Designing a minibinder for a phosphoribulokinase/uridine kinase domain protein

The binding site on this phosphoribulokinase/uridine kinase domain-containing protein mixes acidic and basic side chains with aromatic rings and an exposed strand. A binder has to cover the oily parts without cutting charged groups off from water or a partner.

The target sequence is: MLLTLTGGAGAGKTTLATALAADAPRTPVKVLHGDDYYFRTPERGVWTPDEAGVPRLDAGDPRSLDTDRLTQDTDAALEAAEFVIVDGMFAHHIAPRAPHLRFDVFVDLPADLRLARKIRRKCLSENFPLEVLLRNYVEHRREAHYRHVEPARHSCDLVVDGMLAPHILARQVWEAVTNQGLAKPSWSQLE

The starting minibinder has 64 residues: MSVEIYKEGKYIFVFFRAKDYKKIYKEVEELVEKLRGLGLNLELFIYSDIGDKYYRFTIKIKIN

Predicted complex (target, then binder):
């Protein structure tokens, strides 16, 4: 079974993926992070110069993600695992060919809270320059989110409130999956 | 910090990953200056602001 977790940067997708894997009703579970699948060289992807003229990858554009490689790795994971969890701003774009059941989740968080979480993590904990983050947000990432990410909420099977704790969200997702008959109920089996 | 080196054709790619942006950017800039001082033809690329895990940089070196 494939679970996709889509939502804006800072919405908590990776934390939810970890909680889902820990609480899965069966094993093995494979987690794939879309952030690991961006192109690494300028021949592919969308690149714009920074303030010093150095090329920076536009991570808000789905053309910068190697979706074919993510899809191929998802196909391989589906042959080897009971559950495959894929997180990423564009996780809903993958179309694996391996036979599977699928459940698409949108992790919703207001833009101001997503930005605040990103600033706390990147600038306060990871020493990323705040002015660079804010300029990139205002000039590129805000519009890119509403163009490429937000519309997925209307096609996902479930929208979850990113304000809630990860263990609460994980329980909501597994309950919804179980109620649709996509996984064995957790109360009927030991792990 | 981790470093991965990959050769493809006439190019060497050096991929850097780290959690501290300013520290790794400074170290990569110093390396680029040293390599250019040795006469190497290279380009620097930034993956900052990608994902939740690491800051990433790539040096592309043309070998003749």

All structures and binding effects here are model predictions, and experiments could disagree. Each candidate mutates the working design, meaning the best binder so far. Residues belong to the binder unless marked as the target's.

The first candidate is D49H+I50K, in strand 3. D49 forms salt bridges with target K118 and R141, while I50 rests on target Y38 and L57. Computed binding goes down, and the model cannot place the binder reliably. Losing the salt bridges or putting a charge on an oily patch could each be responsible.

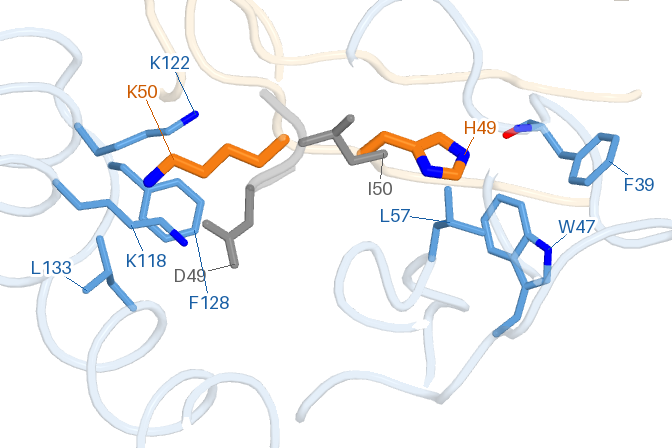
D49H+I50K laid onto the earlier pose near target L57, K118 and K122, with old side chains gray, new ones orange and target residues blue. The close-ups each come from a single predicted structure, whose polar contacts are dashed; the text follows the consensus of the predictions, so the two can differ.

D20Y+K60H changes a loop residue that grazes target E126 and N127, and a strand 4 lysine paired with target E43. The predicted effect is negative, with no dependable docking. Histidine is mostly neutral, so it may fail to replace the lysine's salt bridge.

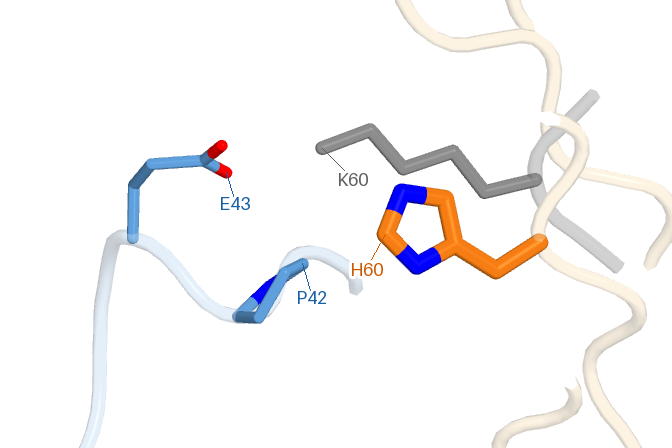
K60H beside target P42 and E43.

F13Y+Y21W exchanges aromatics. F13, in strand 2, touches target T41, and Y21, in helix 1, lies against target F128 and P129. Computed binding goes up, making this the working design. Y13 adds a hydrogen bond to target E43, while W21 extends the packing to target N127 and makes a backbone hydrogen bond with target E126. Either could supply the gain.

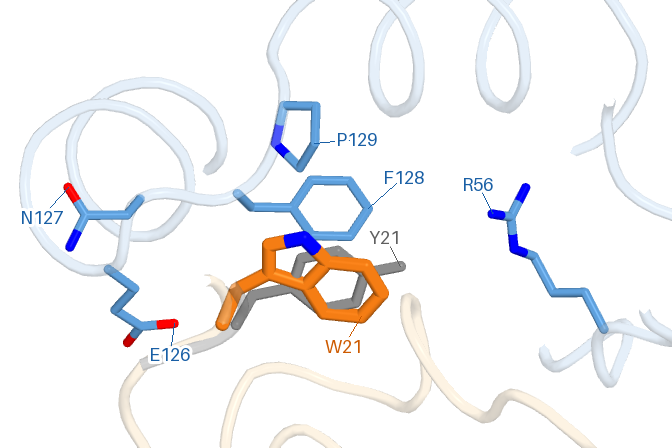
Y21W beside target E126, N127, F128 and P129.

In D52K+Y55I, the original loop aspartate pairs with target R121, and the strand 4 tyrosine contacts target E126 and F128. The result is a large predicted loss, without a reliable complex. Lysine probably repels the arginine, and isoleucine lacks the ring's broad face.

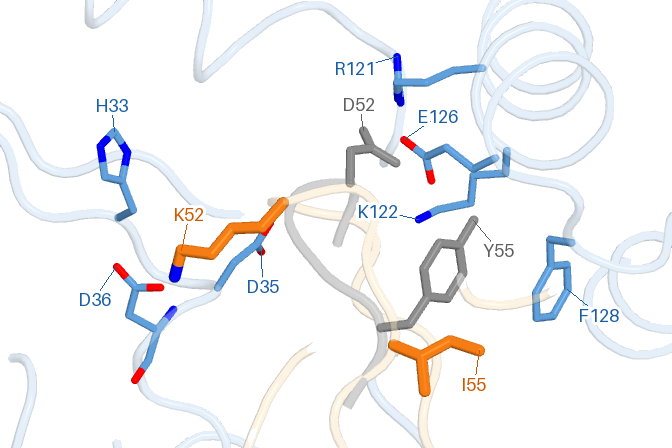
D52K+Y55I laid onto the earlier pose near target R121, E126 and F128.

E8K+Y55F alters a strand 1 residue with no regular target contact and removes the hydroxyl that bonds to target E126. The predicted effect is positive, and both mutations stay. F55 lies against target K122 and F128, and the whole binder shifts. This patch may need the ring more than the hydroxyl, though the shift and the charge change blur the credit.

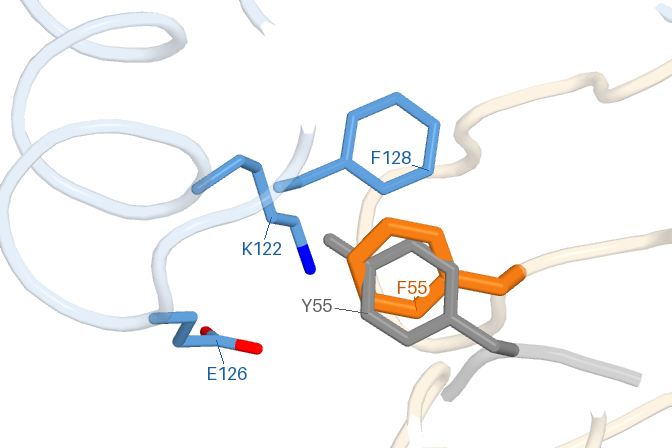
Y55F among target K122, E126 and F128.

Next comes W21Y+F45K. W21 covers target N127, F128 and P129, while F45, in strand 3, now only brushes target A52 and V54. By the model, this candidate is more likely to bind, and it becomes the working design. Y21 still meets target F128 and P129, and K45 finds no lasting partner. The contacts do not explain the gain.

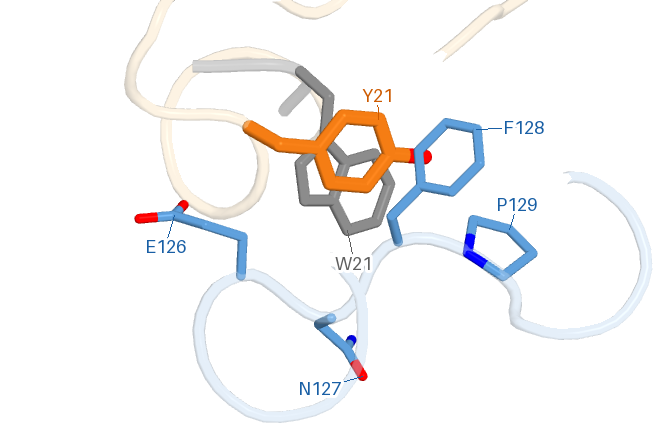
W21Y beside target N127, F128 and P129.

D49W+F55D replaces an aspartate now skimming target R56, L57 and A59, and the ring against target K122, E126 and F128. Computed binding falls sharply. W49 reaches target R40 and L57, and D55 pairs with target K122, but D52 loses bonds to target K13 and D35. The new salt bridge may be poor compensation for a lost ring.

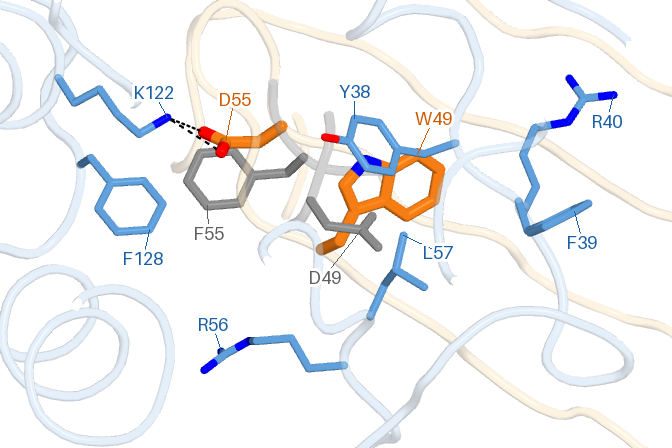
D49W+F55D near target R40, L57, K122 and F128, with the old binder laid onto the new pose.

S2Y+I46F puts rings in strands 1 and 3, at positions currently without steady target contacts. The outcome is a predicted loss, even though Y2 reaches target R40 and F46 reaches target F128. The contacts offer no clear cause, and show that touching more of the target need not help.

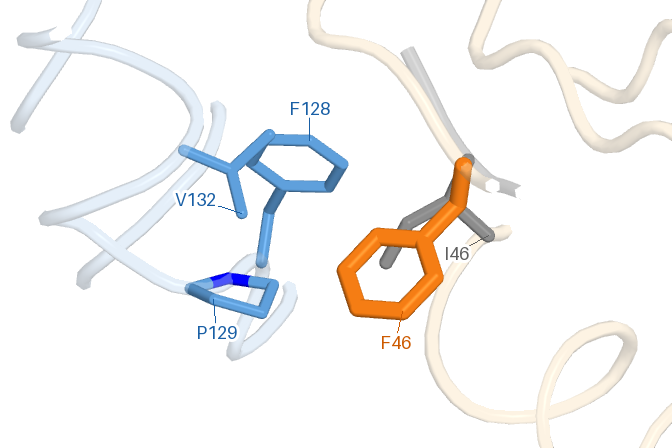
I46F near target F128, P129 and V132.

E4D+Y21H shortens the strand 1 acid paired with target R40 and changes the ring on target F128 and P129. Computed binding drops. D4 hardly reaches the arginine, and H21 gains a backbone hydrogen bond with target E126 but leaves the proline. Both side chains may be too small.

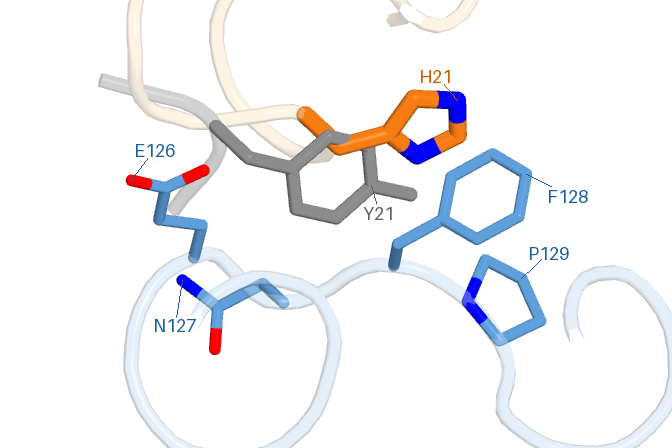
Y21H beside target E126, F128 and P129.

K45F+F55Y restores two starting residues. K45 has no regular partner, and F55 sits against target K122, E126 and F128. The predicted effect is negative. F45 makes no stable contact and Y55 keeps the same neighbors, so the cause is unclear, although the direction agrees with the earlier swaps at both positions.

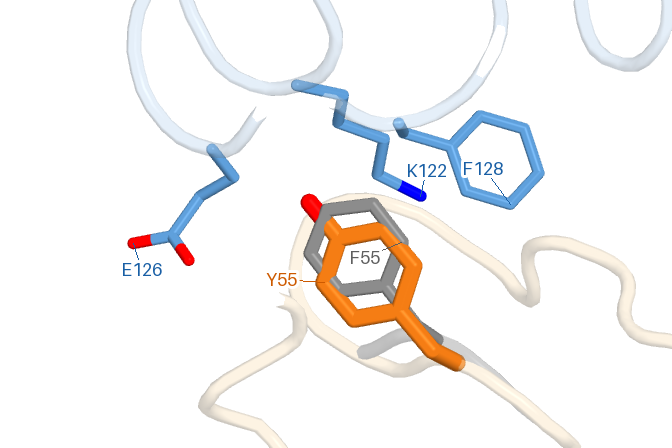
F55Y among target K122, E126 and F128.

Y21H+F55Q changes two rings that both touch target F128. The model finds this candidate much less likely to bind and gives it no trustworthy placement. Smaller, more polar side chains probably cover that hydrophobic surface poorly.

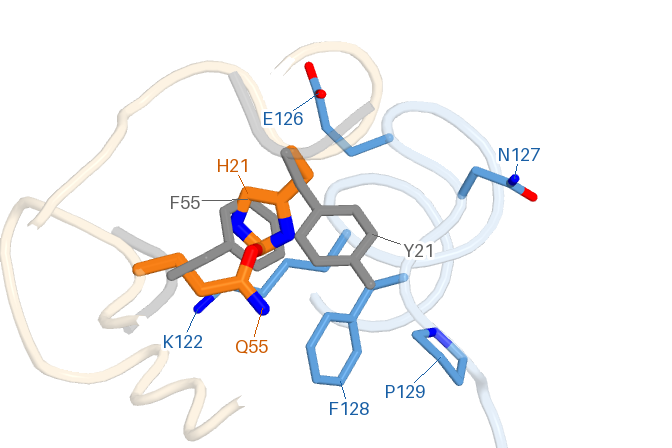
Y21H+F55Q laid onto the earlier pose near target K122, F128 and P129.

D49F, on its own, replaces the aspartate that skims target R56, L57 and A59. It brings a predicted gain and joins the working design. F49 settles against target Y38 and L57, and binder R56 gains a hydrogen bond to the backbone of target F39. A phenyl ring likely suits this oily patch better than a charge does. The earlier tryptophan may have been too bulky, or undone by the accompanying F55D.

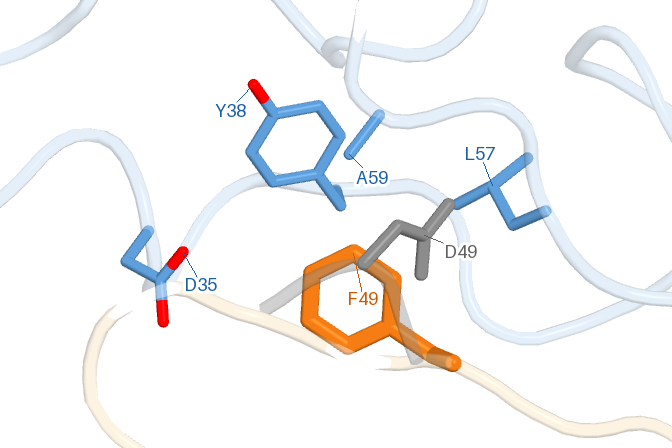
D49F near target Y38, L57 and A59, with the old binder laid onto the new pose.

S48P+F49V changes that ring and the adjacent serine, whose backbone hydrogen-bonds with target P55 and L57. Computed binding goes down steeply, and no convincing complex emerges. Proline has no backbone NH and probably disrupts the strand pairing, while valine offers less packing surface.

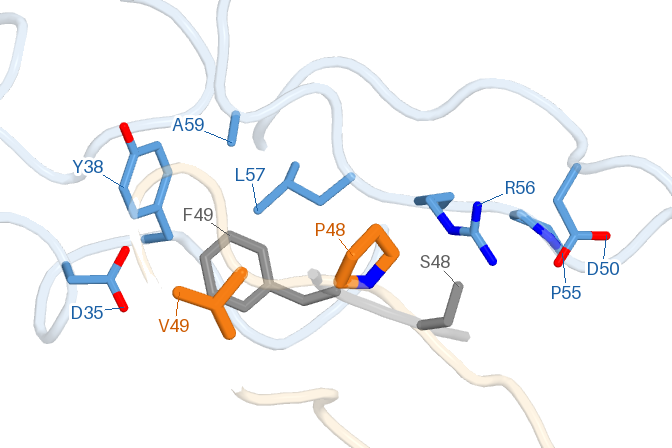
S48P+F49V laid onto the earlier pose near target Y38, P55 and L57.

I46N replaces a strand 3 side chain that now leans on target V54. The predicted loss is large, and the binder's position becomes uncertain. Asparagine is similar in size but polar and less suited to strands, so it may weaken this contact or the binder's own fold.

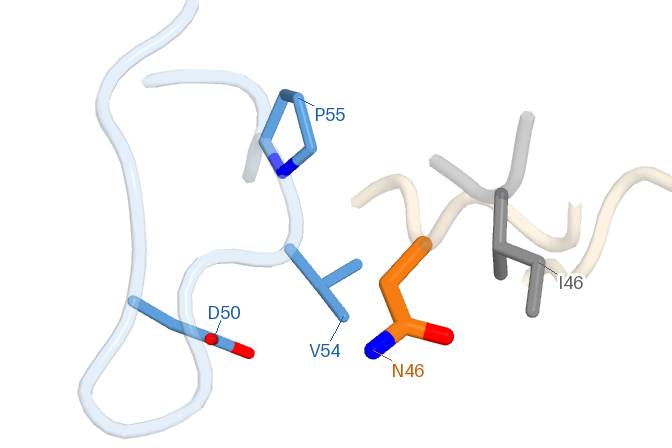
I46N laid onto the earlier pose near target D50, V54 and P55.

Y25K+K53R changes a helix 1 residue without a steady target partner and a loop lysine touching target H33 and D35. Computed binding rises, and both mutations are kept. R53 retains those neighbors and adds a salt bridge to target D36, while K25 stays uninvolved. Arginine's broad charged tip plausibly suits this acidic patch, though it is not tested alone.

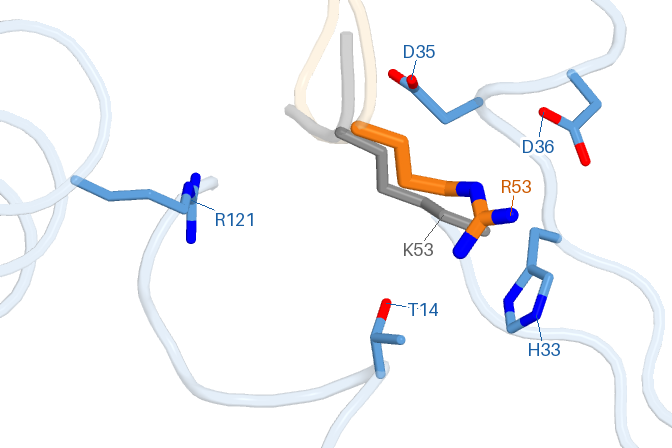
K53R beside target H33, D35 and D36.

F15Y adds a hydroxyl to the strand 2 ring resting on target R40 and T41. The predicted effect is strongly negative. Y15 instead meets target P42 and W47 and bonds to the backbone of target P55, while binder R56 loses its bond to target Y38. Accommodating the hydroxyl seems to pull the interface into a poorer arrangement.

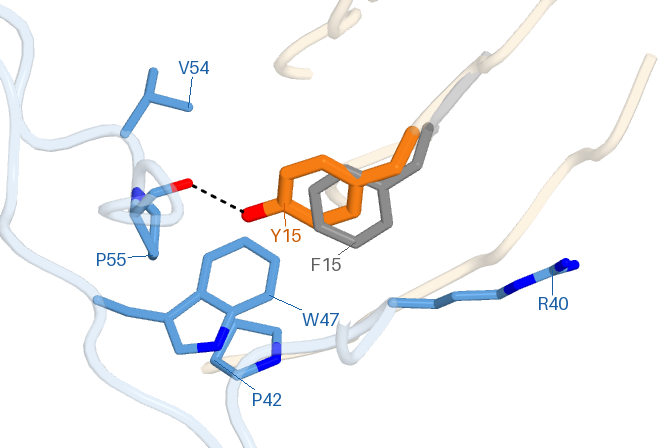
F15Y near target R40, P42, W47 and P55, with the old binder laid onto the new pose.

S48Y+F49M replaces the serine paired with the target's strand and the ring on target Y38, L57 and A59. By the model, binding becomes far less likely. Y48 contacts target R56 and L57 without the backbone-to-backbone pairing, M49 moves to target K118, K122 and L133, and I46 leaves target V54. Bulk at position 48 may push the strand out of line, though methionine could contribute.

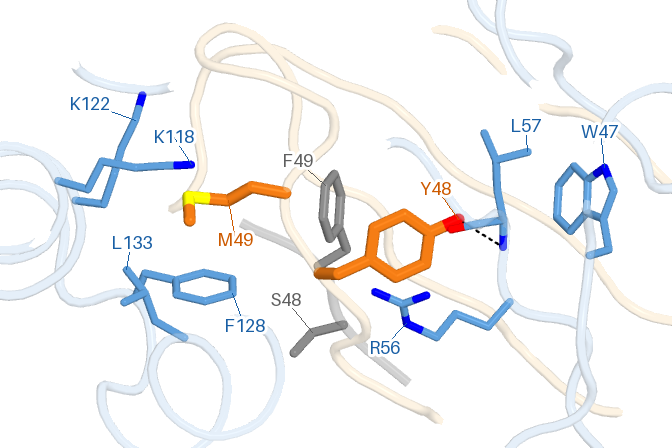
S48Y+F49M near target R56, L57, K118 and L133, with the old binder laid onto the new pose.

The best design carries E8K+F13Y+Y25K+F45K+D49F+K53R+Y55F. Its predicted binding is far better than the starting design's, and its interface is modelled with confidence.

Its sequence is: MSVEIYKKGKYIYVFFRAKDYKKIKKEVEELVEKLRGLGLNLELKIYSFIGDRYFRFTIKIKIN

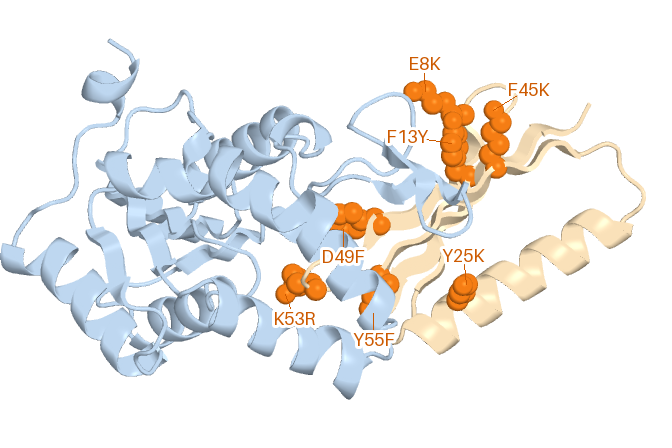
The final complex, with the target pale blue, the binder pale orange and side chains that differ from the start as orange spheres.

For this target, the predictions favor a binder strand that pairs through S48 with the backbone of target P55 and L57. Hydrophobic side chains flank that pairing, with I46 on target V54 and F49 on target Y38, L57 and A59. Around target F128, they favor tyrosine at position 21 and phenylalanine at 55, and another phenylalanine at 15 covers target R40 and T41. The evidence is cleanest for positions 15, 46 and 49, each changed alone.

Around these patches, the favored design matches charges: E4 with target R40, D52 with target R121, R53 with target D36 and K60 with target E43. The predictions argue against a hydroxyl on ring 15 and asparagine at 46. Less directly, the paired mutations argue against proline or bulk at 48, histidine at 21, a nonaromatic residue at 55, and shortening, neutralizing or reversing the paired charges.